# Minibinder mutations against toxin RelG

The target was the bacterial toxin RelG.

Target sequence: MDNYELRWKRSALKELRRLPPAAVLKLVELAESLTANPYPNGCRKLSGTEHTYRLRAGDYRLVYQVINGRLIIEVVKVGHRKEVYR

Starting binder: SIRRIFRTVYAVLGMDAPSEEKLKKMKDALVKKVKRIAREGGLNPKEERRVAIKELLKYYNYLYRKNAQ

Backbone model:
């Protein structure tokens, strides 16, 4: 079965730790779902990037990269929607 | 899966992940508790899932407090 490996950038883990616990669990569950489908409904490719996408979870955002040649998804940023892209 | 969610929670807190055997035991214990609560309360599947999420949140808060000290 083709399943993606989920990785977290160290900085993204630190960002998660600062969020309310409910947001952490919601974002972790959302990220886990990407291993079966890296392009779920609602994902948006970020302009000016080749393989970076964004998903929302309520008021929070999850930014990830898809590395298709290695079947890897790496979460690179998480945060409140007001803080993710300034 | 619940085991992977447990593993990620440890990573968020900067803690070494438990062994796969321990993660399986943790998952089995969570599932057993959630099913008991659901049975005792006559909960439908949607309500049972909410109980599971609440139990995971309790675990995260427990680890957070343990690690912060």
């Amino acid at each position: 079965m083709d399943n993606y490996e989920l990785r977290w950038k160290r900085s993204a883990l630190k960002e998660l730790r600062r969020l309310p616990p409910a947001a952490v669990l919601k974002l972790v569950e959302l990220a886990e779902s990407l291993t079966a489908n890296p392009y779920p409904n609602g994902c948006r490719k970020l302009s000016g990037t080749e393989h970076t996408y964004r998903l929302r979870a309520g008021d929070y955002r999850l930014v990830y990269q898809v590395i298709n040649g290695r079947l890897i998804i790496e979460v690179v940023k998480v945060g409140h929607r007001k803080e993710v892209y300034r | 899966s619940i085991r992977r969610i447990f593993r990620t929670v440890y990573a968020v807190l900067g803690m070494d992940a438990p062994s796969e055997e321990k993660l399986k035991k943790m998952k089995d214990a969570l599932v057993k508790k959630v099913k008991r609560i659901a049975r005792e309360g006559g909960l439908n599947p949607k309500e049972e899932r909410r109980v599971a999420i609440k139990e995971l949140l309790k675990y995260y808060n427990y680890l957070y407090r343990k690690n912060a000290q």

All structures and binding outcomes here were predicted by computation, and none was measured.

## 1. Ile5 to Val, Asn67 to Glu

In the starting binder, Ile5 on helix 1 rested against target Val28, while Asn67 on helix 3 grazed target Arg17. With Ile5 mutated to Val and Asn67 to Glu, computed binding went down sharply. No reliable pose emerged. Shortening Ile5 may have loosened hydrophobic packing, but neither mutation was tested alone.

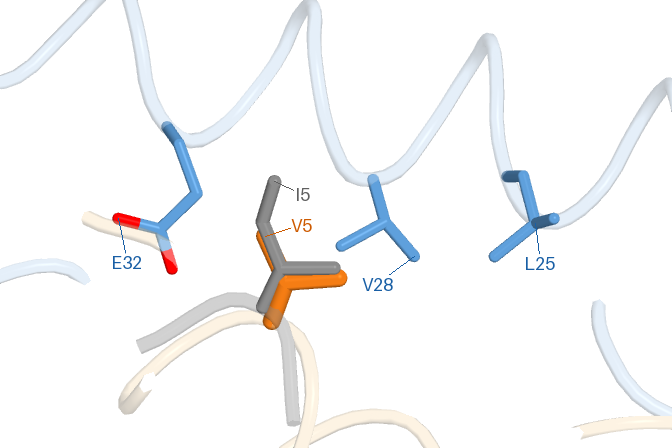
Ile5 to Val near target Leu25, Val28 and Glu32, with the old side chain gray, the new one orange and target residues blue. Here and below, any dashes link polar atoms that lie close in one sampled model; some don't hold up in repeat predictions, and the text doesn't count them.

## 2. Ile5 to Glu

The starting binder was still the current lead, and this candidate changed only Ile5, the partner of target Val28, to Glu. The mutation was predicted to destabilize the complex greatly. The binder could not be placed with confidence, probably because burying a carboxylate against a nonpolar patch is costly.

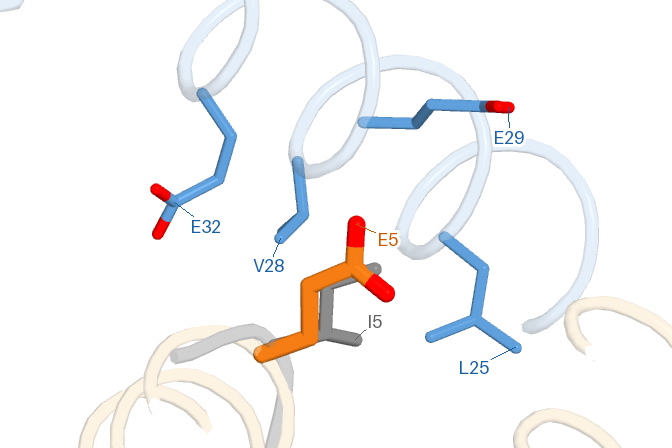
Ile5 to Glu beside target Leu25, Val28, Glu29 and Glu32.

## 3. Leu13 to Arg, Arg49 to Glu

Binder Leu13, whose backbone on helix 1 hydrogen-bonded to target Arg17, became Arg. Arg49 on helix 3, salt-bridged to target Glu29, became Glu. Computed binding went down, and the pose was uncertain. Each mutation put a charge near a like charge on the target, so either could have caused repulsion.

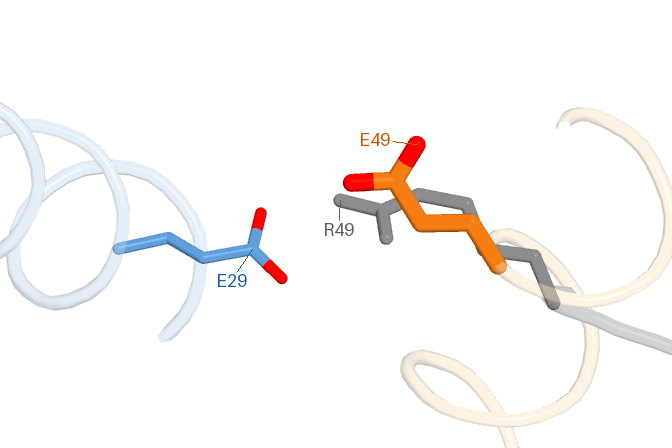
Arg49 to Glu opposite target Glu29.

## 4. Leu56 to Val

Leu56, on binder helix 3, lay against target Leu25. Mutating it to Val was predicted to destabilize the complex. Val56 still reached Leu25, and binder Arg4 gained a salt bridge to target Asp2, so the contacts did not readily explain the decline.

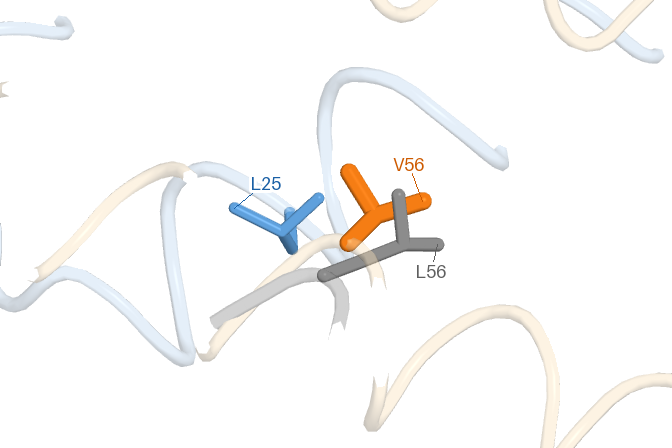
Leu56 to Val next to target Leu25.

## 5. Arg49 to Gln, Asn67 to Asp

This candidate mutated binder Arg49, the charge partner of target Glu29, to Gln, and Asn67, just within reach of target Arg17, to Asp. Computed binding fell below that of the current lead. There was no dependable pose, but neutral Gln cannot form a salt bridge, which may have contributed.

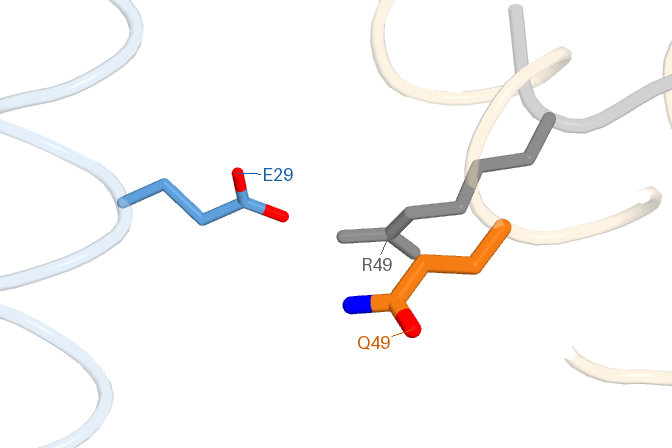
Arg49 to Gln with target Glu29.

## 6. Arg4 to Lys, Ile5 to Val

On binder helix 1, Arg4 lay against target Glu32 and formed a salt bridge with it, while Ile5 met target Val28. Together, Arg4 to Lys and Ile5 to Val were predicted to destabilize the complex severely. The new contacts were unresolved. Lys kept the charge with less reach, but Val5 had also appeared in candidate 1 and could have accounted for the loss.

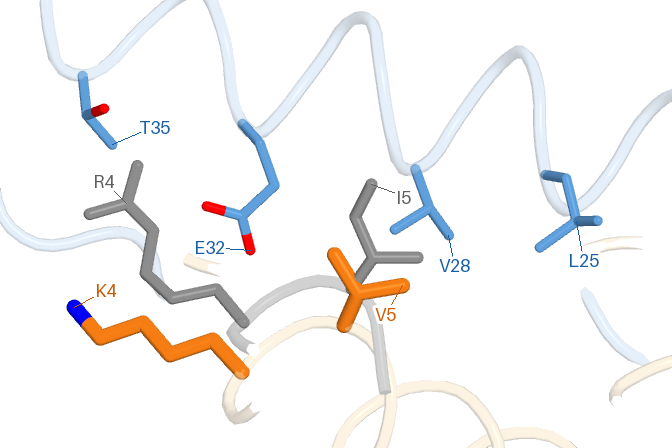
Arg4 to Lys and Ile5 to Val near target Leu25, Val28, Glu32 and Thr35.

## 7. Leu57 to Phe, Asn61 to Asp

Binder Leu57, which covered target Pro21 and Ala22, became Phe, and Asn61, touching Pro21 from one turn along helix 3, became Asp. Computed binding dropped, with no trustworthy pose. A bulky ring or a new charge may have fitted poorly against these small nonpolar residues.

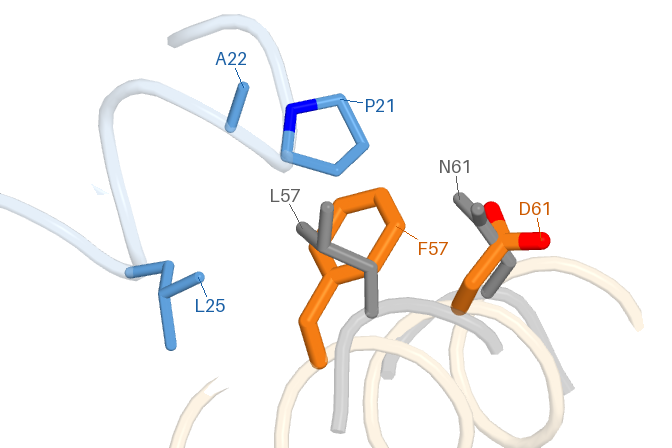
Leu57 to Phe and Asn61 to Asp beside target Pro21, Ala22 and Leu25.

## 8. Val12 to Ile

Val12 on binder helix 1 contacted target Leu16 and Arg17. When it was mutated to Ile, computed binding went up substantially, and this candidate became the current lead. Ile12 kept both partners, and binder Ser1 gained a backbone hydrogen bond to target Glu32. The extra carbon probably filled the hydrophobic space more completely.

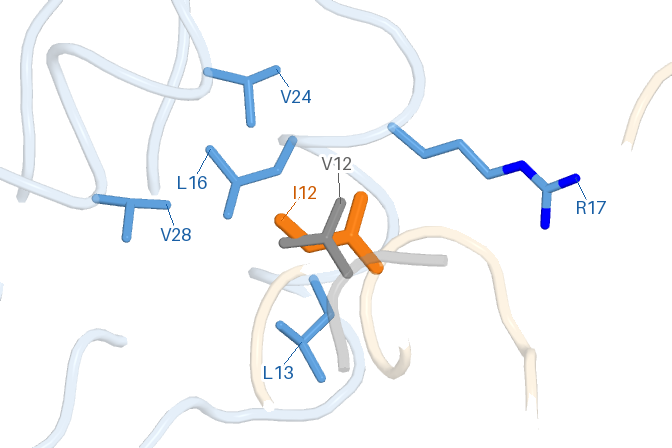
Val12 to Ile among target Leu13, Leu16, Arg17, Val24 and Val28.

## 9. Tyr60 to Trp

From binder helix 3, Tyr60 spanned target Pro21, Val24 and Leu25. Replacing it with Trp was predicted to destabilize the complex strongly. No convincing binding mode remained, perhaps because the larger double ring could not fit the space that held Tyr.

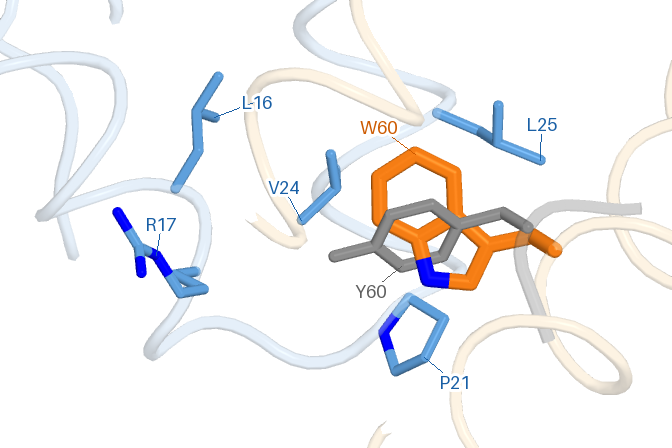
Tyr60 to Trp near target Leu16, Arg17, Pro21, Val24 and Leu25.

## 10. Ile12 to Asp, Gly14 to Ala

Binder Ile12, seated against target Leu16 and Arg17, was changed to Asp, and Gly14, a loop residue skimming Arg17, to Ala. Computed binding went down steeply, leaving the pose in doubt. Asp may have cost more in hydrophobic packing than any attraction to Arg17 could repay, and Ala may have strained the loop.

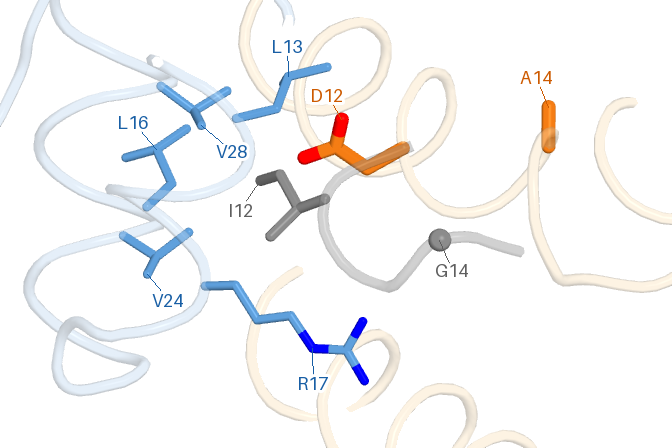
Ile12 to Asp and Gly14 to Ala, overlaid on the earlier design's pose, with target Leu13, Leu16, Arg17, Val24 and Val28.

## 11. Thr8 to Val

Thr8 on binder helix 1 sat against target Trp8 and Val28. Its mutation to Val brought a large fall in computed binding, and the binder had no well-defined placement. Val is nearly the same shape as Thr, suggesting that the hydroxyl mattered, although the contacts showed no hydrogen bond to the target to explain why.

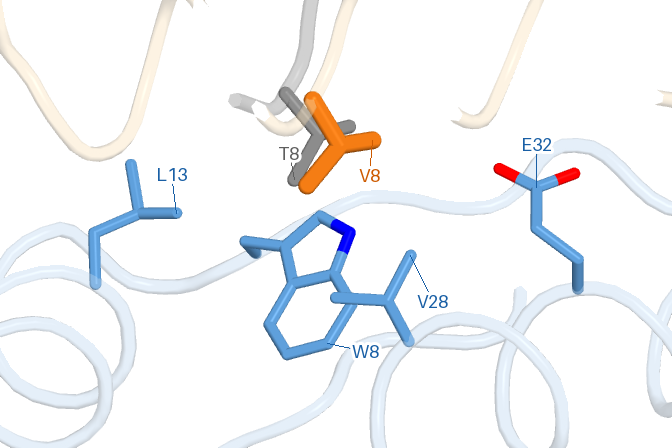
Thr8 to Val beside target Trp8, Leu13, Val28 and Glu32.

## 12. Arg4 to Asn

In the current lead, Arg4 leaned on target Leu6 and Glu32 and was salt-bridged to the latter. Arg4 to Asn was predicted to destabilize the complex markedly. Asn4 only brushed Glu32, though binder Leu56 settled against target Leu25. The short, neutral amide apparently replaced neither the reach nor the charge of Arg.

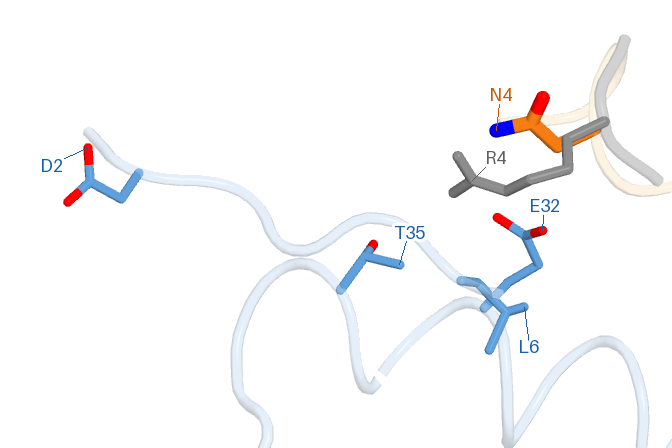
Arg4 to Asn near target Asp2, Leu6, Glu32 and Thr35.

## 13. Arg4 to Gln, Leu56 to Ile

Binder Arg4, in contact with target Leu6 and Glu32, became Gln, while Leu56, only loosely touching target Leu25 in the current lead, became Ile. Computed binding went far down. Ile56 made fuller contact with Leu25, but Gln4 scarcely reached Glu32. As with Asn4, losing the salt bridge and the Leu6 contact was the likely cost.

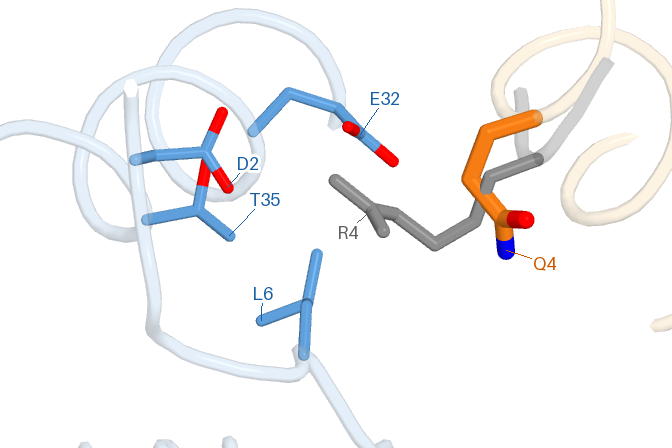
Arg4 to Gln with target Asp2, Leu6, Glu32 and Thr35.

## 14. Arg4 to Tyr, Ile12 to Asn

This candidate combined Arg4 to Tyr, facing target Leu6 and Glu32, with Ile12 to Asn, facing target Leu16 and Arg17. The pair was predicted to destabilize the complex heavily, and no contacts could be assigned reliably. Removing the charge at one site and adding polarity at the other could each have hurt.

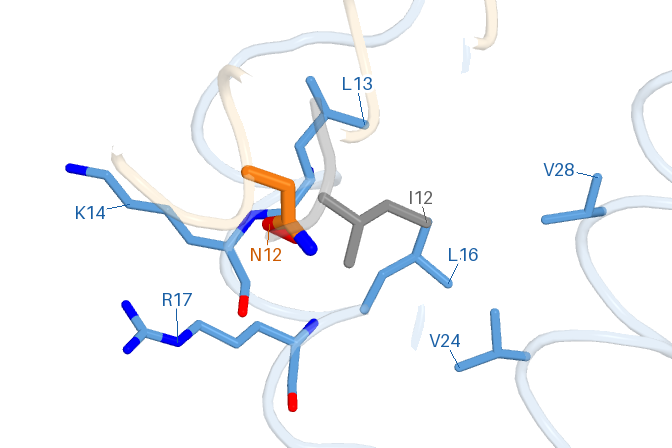
Ile12 to Asn among target Leu13, Lys14, Leu16, Arg17, Val24 and Val28.

## 15. Asn61 to Gln, Asn67 to Leu

On binder helix 3, Asn61, against target Pro21, was mutated to Gln, and Asn67, at the edge of target Arg17, to Leu. Computed binding went up, and both mutations entered the current lead. The contacts were essentially unchanged and offered no explanation. Both new residues favor helices more than Asn does, so they may have steadied helix 3.

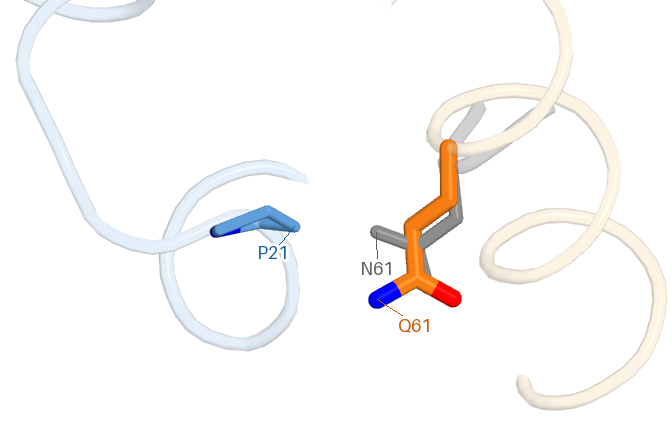
Asn61 to Gln beside target Pro21.

## 16. Val9 to Leu, Tyr64 to Gln

Val9 on binder helix 1 had no consistent target contact, and Tyr64 on helix 3 lightly touched target Arg17. Val9 to Leu with Tyr64 to Gln was predicted to stabilize the complex, making this the current lead. Leu9 now reached target Leu25, while Gln64 grazed target Pro21. The added hydrophobic contact was a plausible cause, though the mutations were not separated.

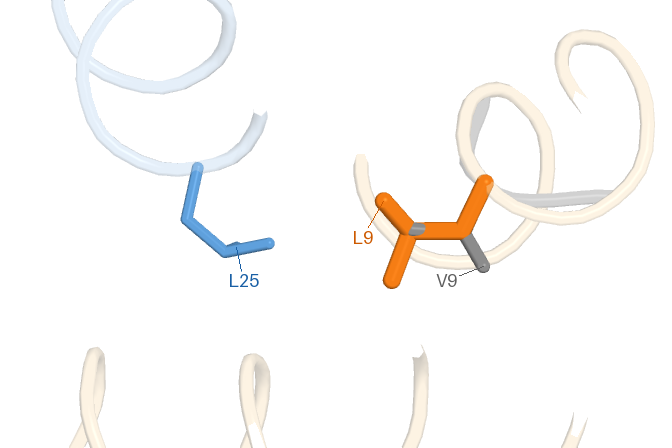
Val9 to Leu next to target Leu25.

## 17. Leu13 to Gly, Gln64 to Tyr

Binder Leu13, which held target Arg17 through packing and a backbone hydrogen bond, became Gly. Gln64, marginally touching target Pro21, returned to Tyr. Computed binding dropped sharply. Both new residues only skimmed Arg17, the hydrogen bond disappeared, and binder Arg4 lost contact with target Leu6. Gly may have both removed packing and loosened the end of helix 1.

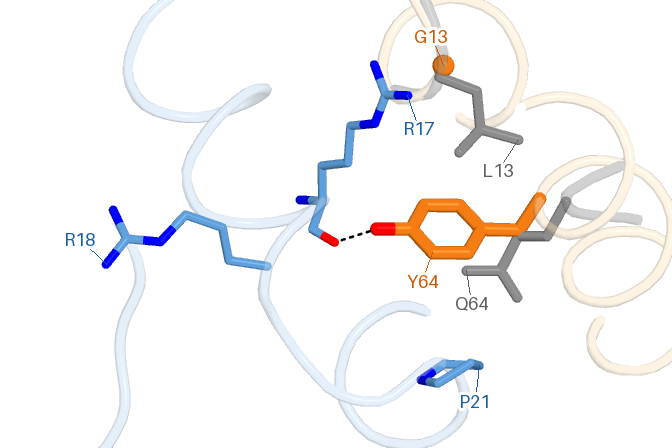
Leu13 to Gly and Gln64 to Tyr near target Arg17, Arg18 and Pro21.

## 18. Ile53 to Lys, Leu57 to Ile

On binder helix 3, Ile53 met target Glu29, and Leu57 covered target Pro21, Ala22 and Leu25. With Ile53 mutated to Lys and Leu57 to Ile, computed binding held about level, and the current lead was retained. Lys53 touched target Leu25, Lys26 and Glu29, but Ile57 no longer reached Pro21, and binder Arg4 left target Leu6. Gains and losses may have cancelled.

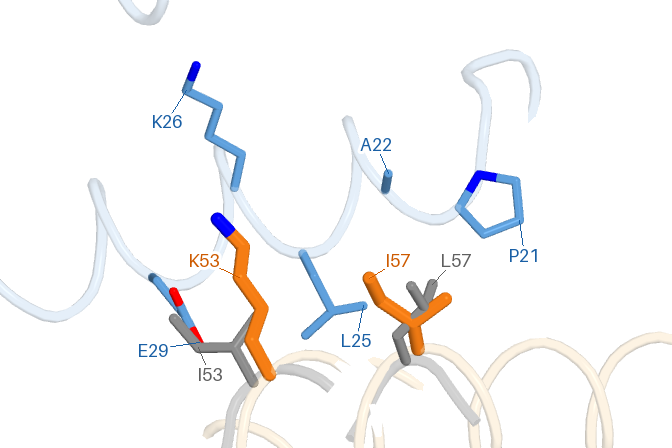
Ile53 to Lys and Leu57 to Ile beside target Pro21, Ala22, Leu25, Lys26 and Glu29.

## Final design

Candidate 16 was the best overall, with a confidently predicted interface and computed binding far above the start. It carried Val9 to Leu, Val12 to Ile, Asn61 to Gln, Tyr64 to Gln and Asn67 to Leu.

Final binder: SIRRIFRTLYAILGMDAPSEEKLKKMKDALVKKVKRIAREGGLNPKEERRVAIKELLKYYQYLQRKLAQ

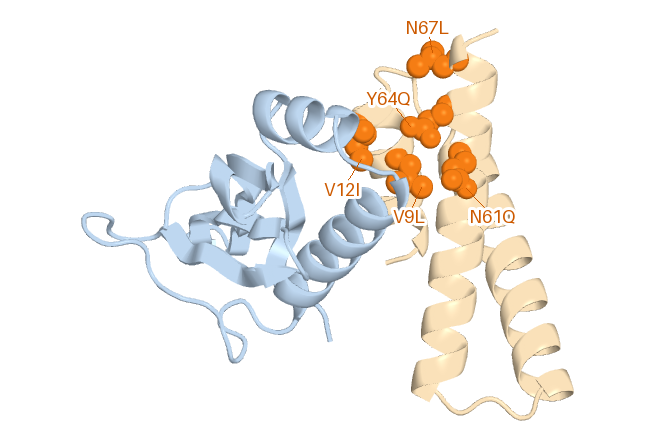
The final complex, with the target pale blue, the binder pale orange and side chains that differ from the start as orange spheres.

## What RelG wants from a binder

The predictions favored closely fitted nonpolar side chains over target Leu16, Pro21, Leu25 and Val28. On binder helix 1, this meant Ile5, Ile12 and probably Leu9, alongside Thr8 against target Trp8 and binder Leu13 holding target Arg17. Helix 3 contributed Leu56, Leu57, Tyr60 and a neutral Gln61. Salt bridges completed the interface, from binder Arg4 to target Glu32 and, on less direct evidence, from binder Arg49 to target Glu29.

Single mutations argued against a short neutral residue at binder position 4, an acid at 5, Val at 8 or 56, and Trp at 60. Paired mutations also cautioned against shortening Ile5, making position 12 polar, placing Gly at 13 or removing the positive charge at 49. Overall, the predictions favored modest aliphatic growth on helix 1 with both salt bridges preserved.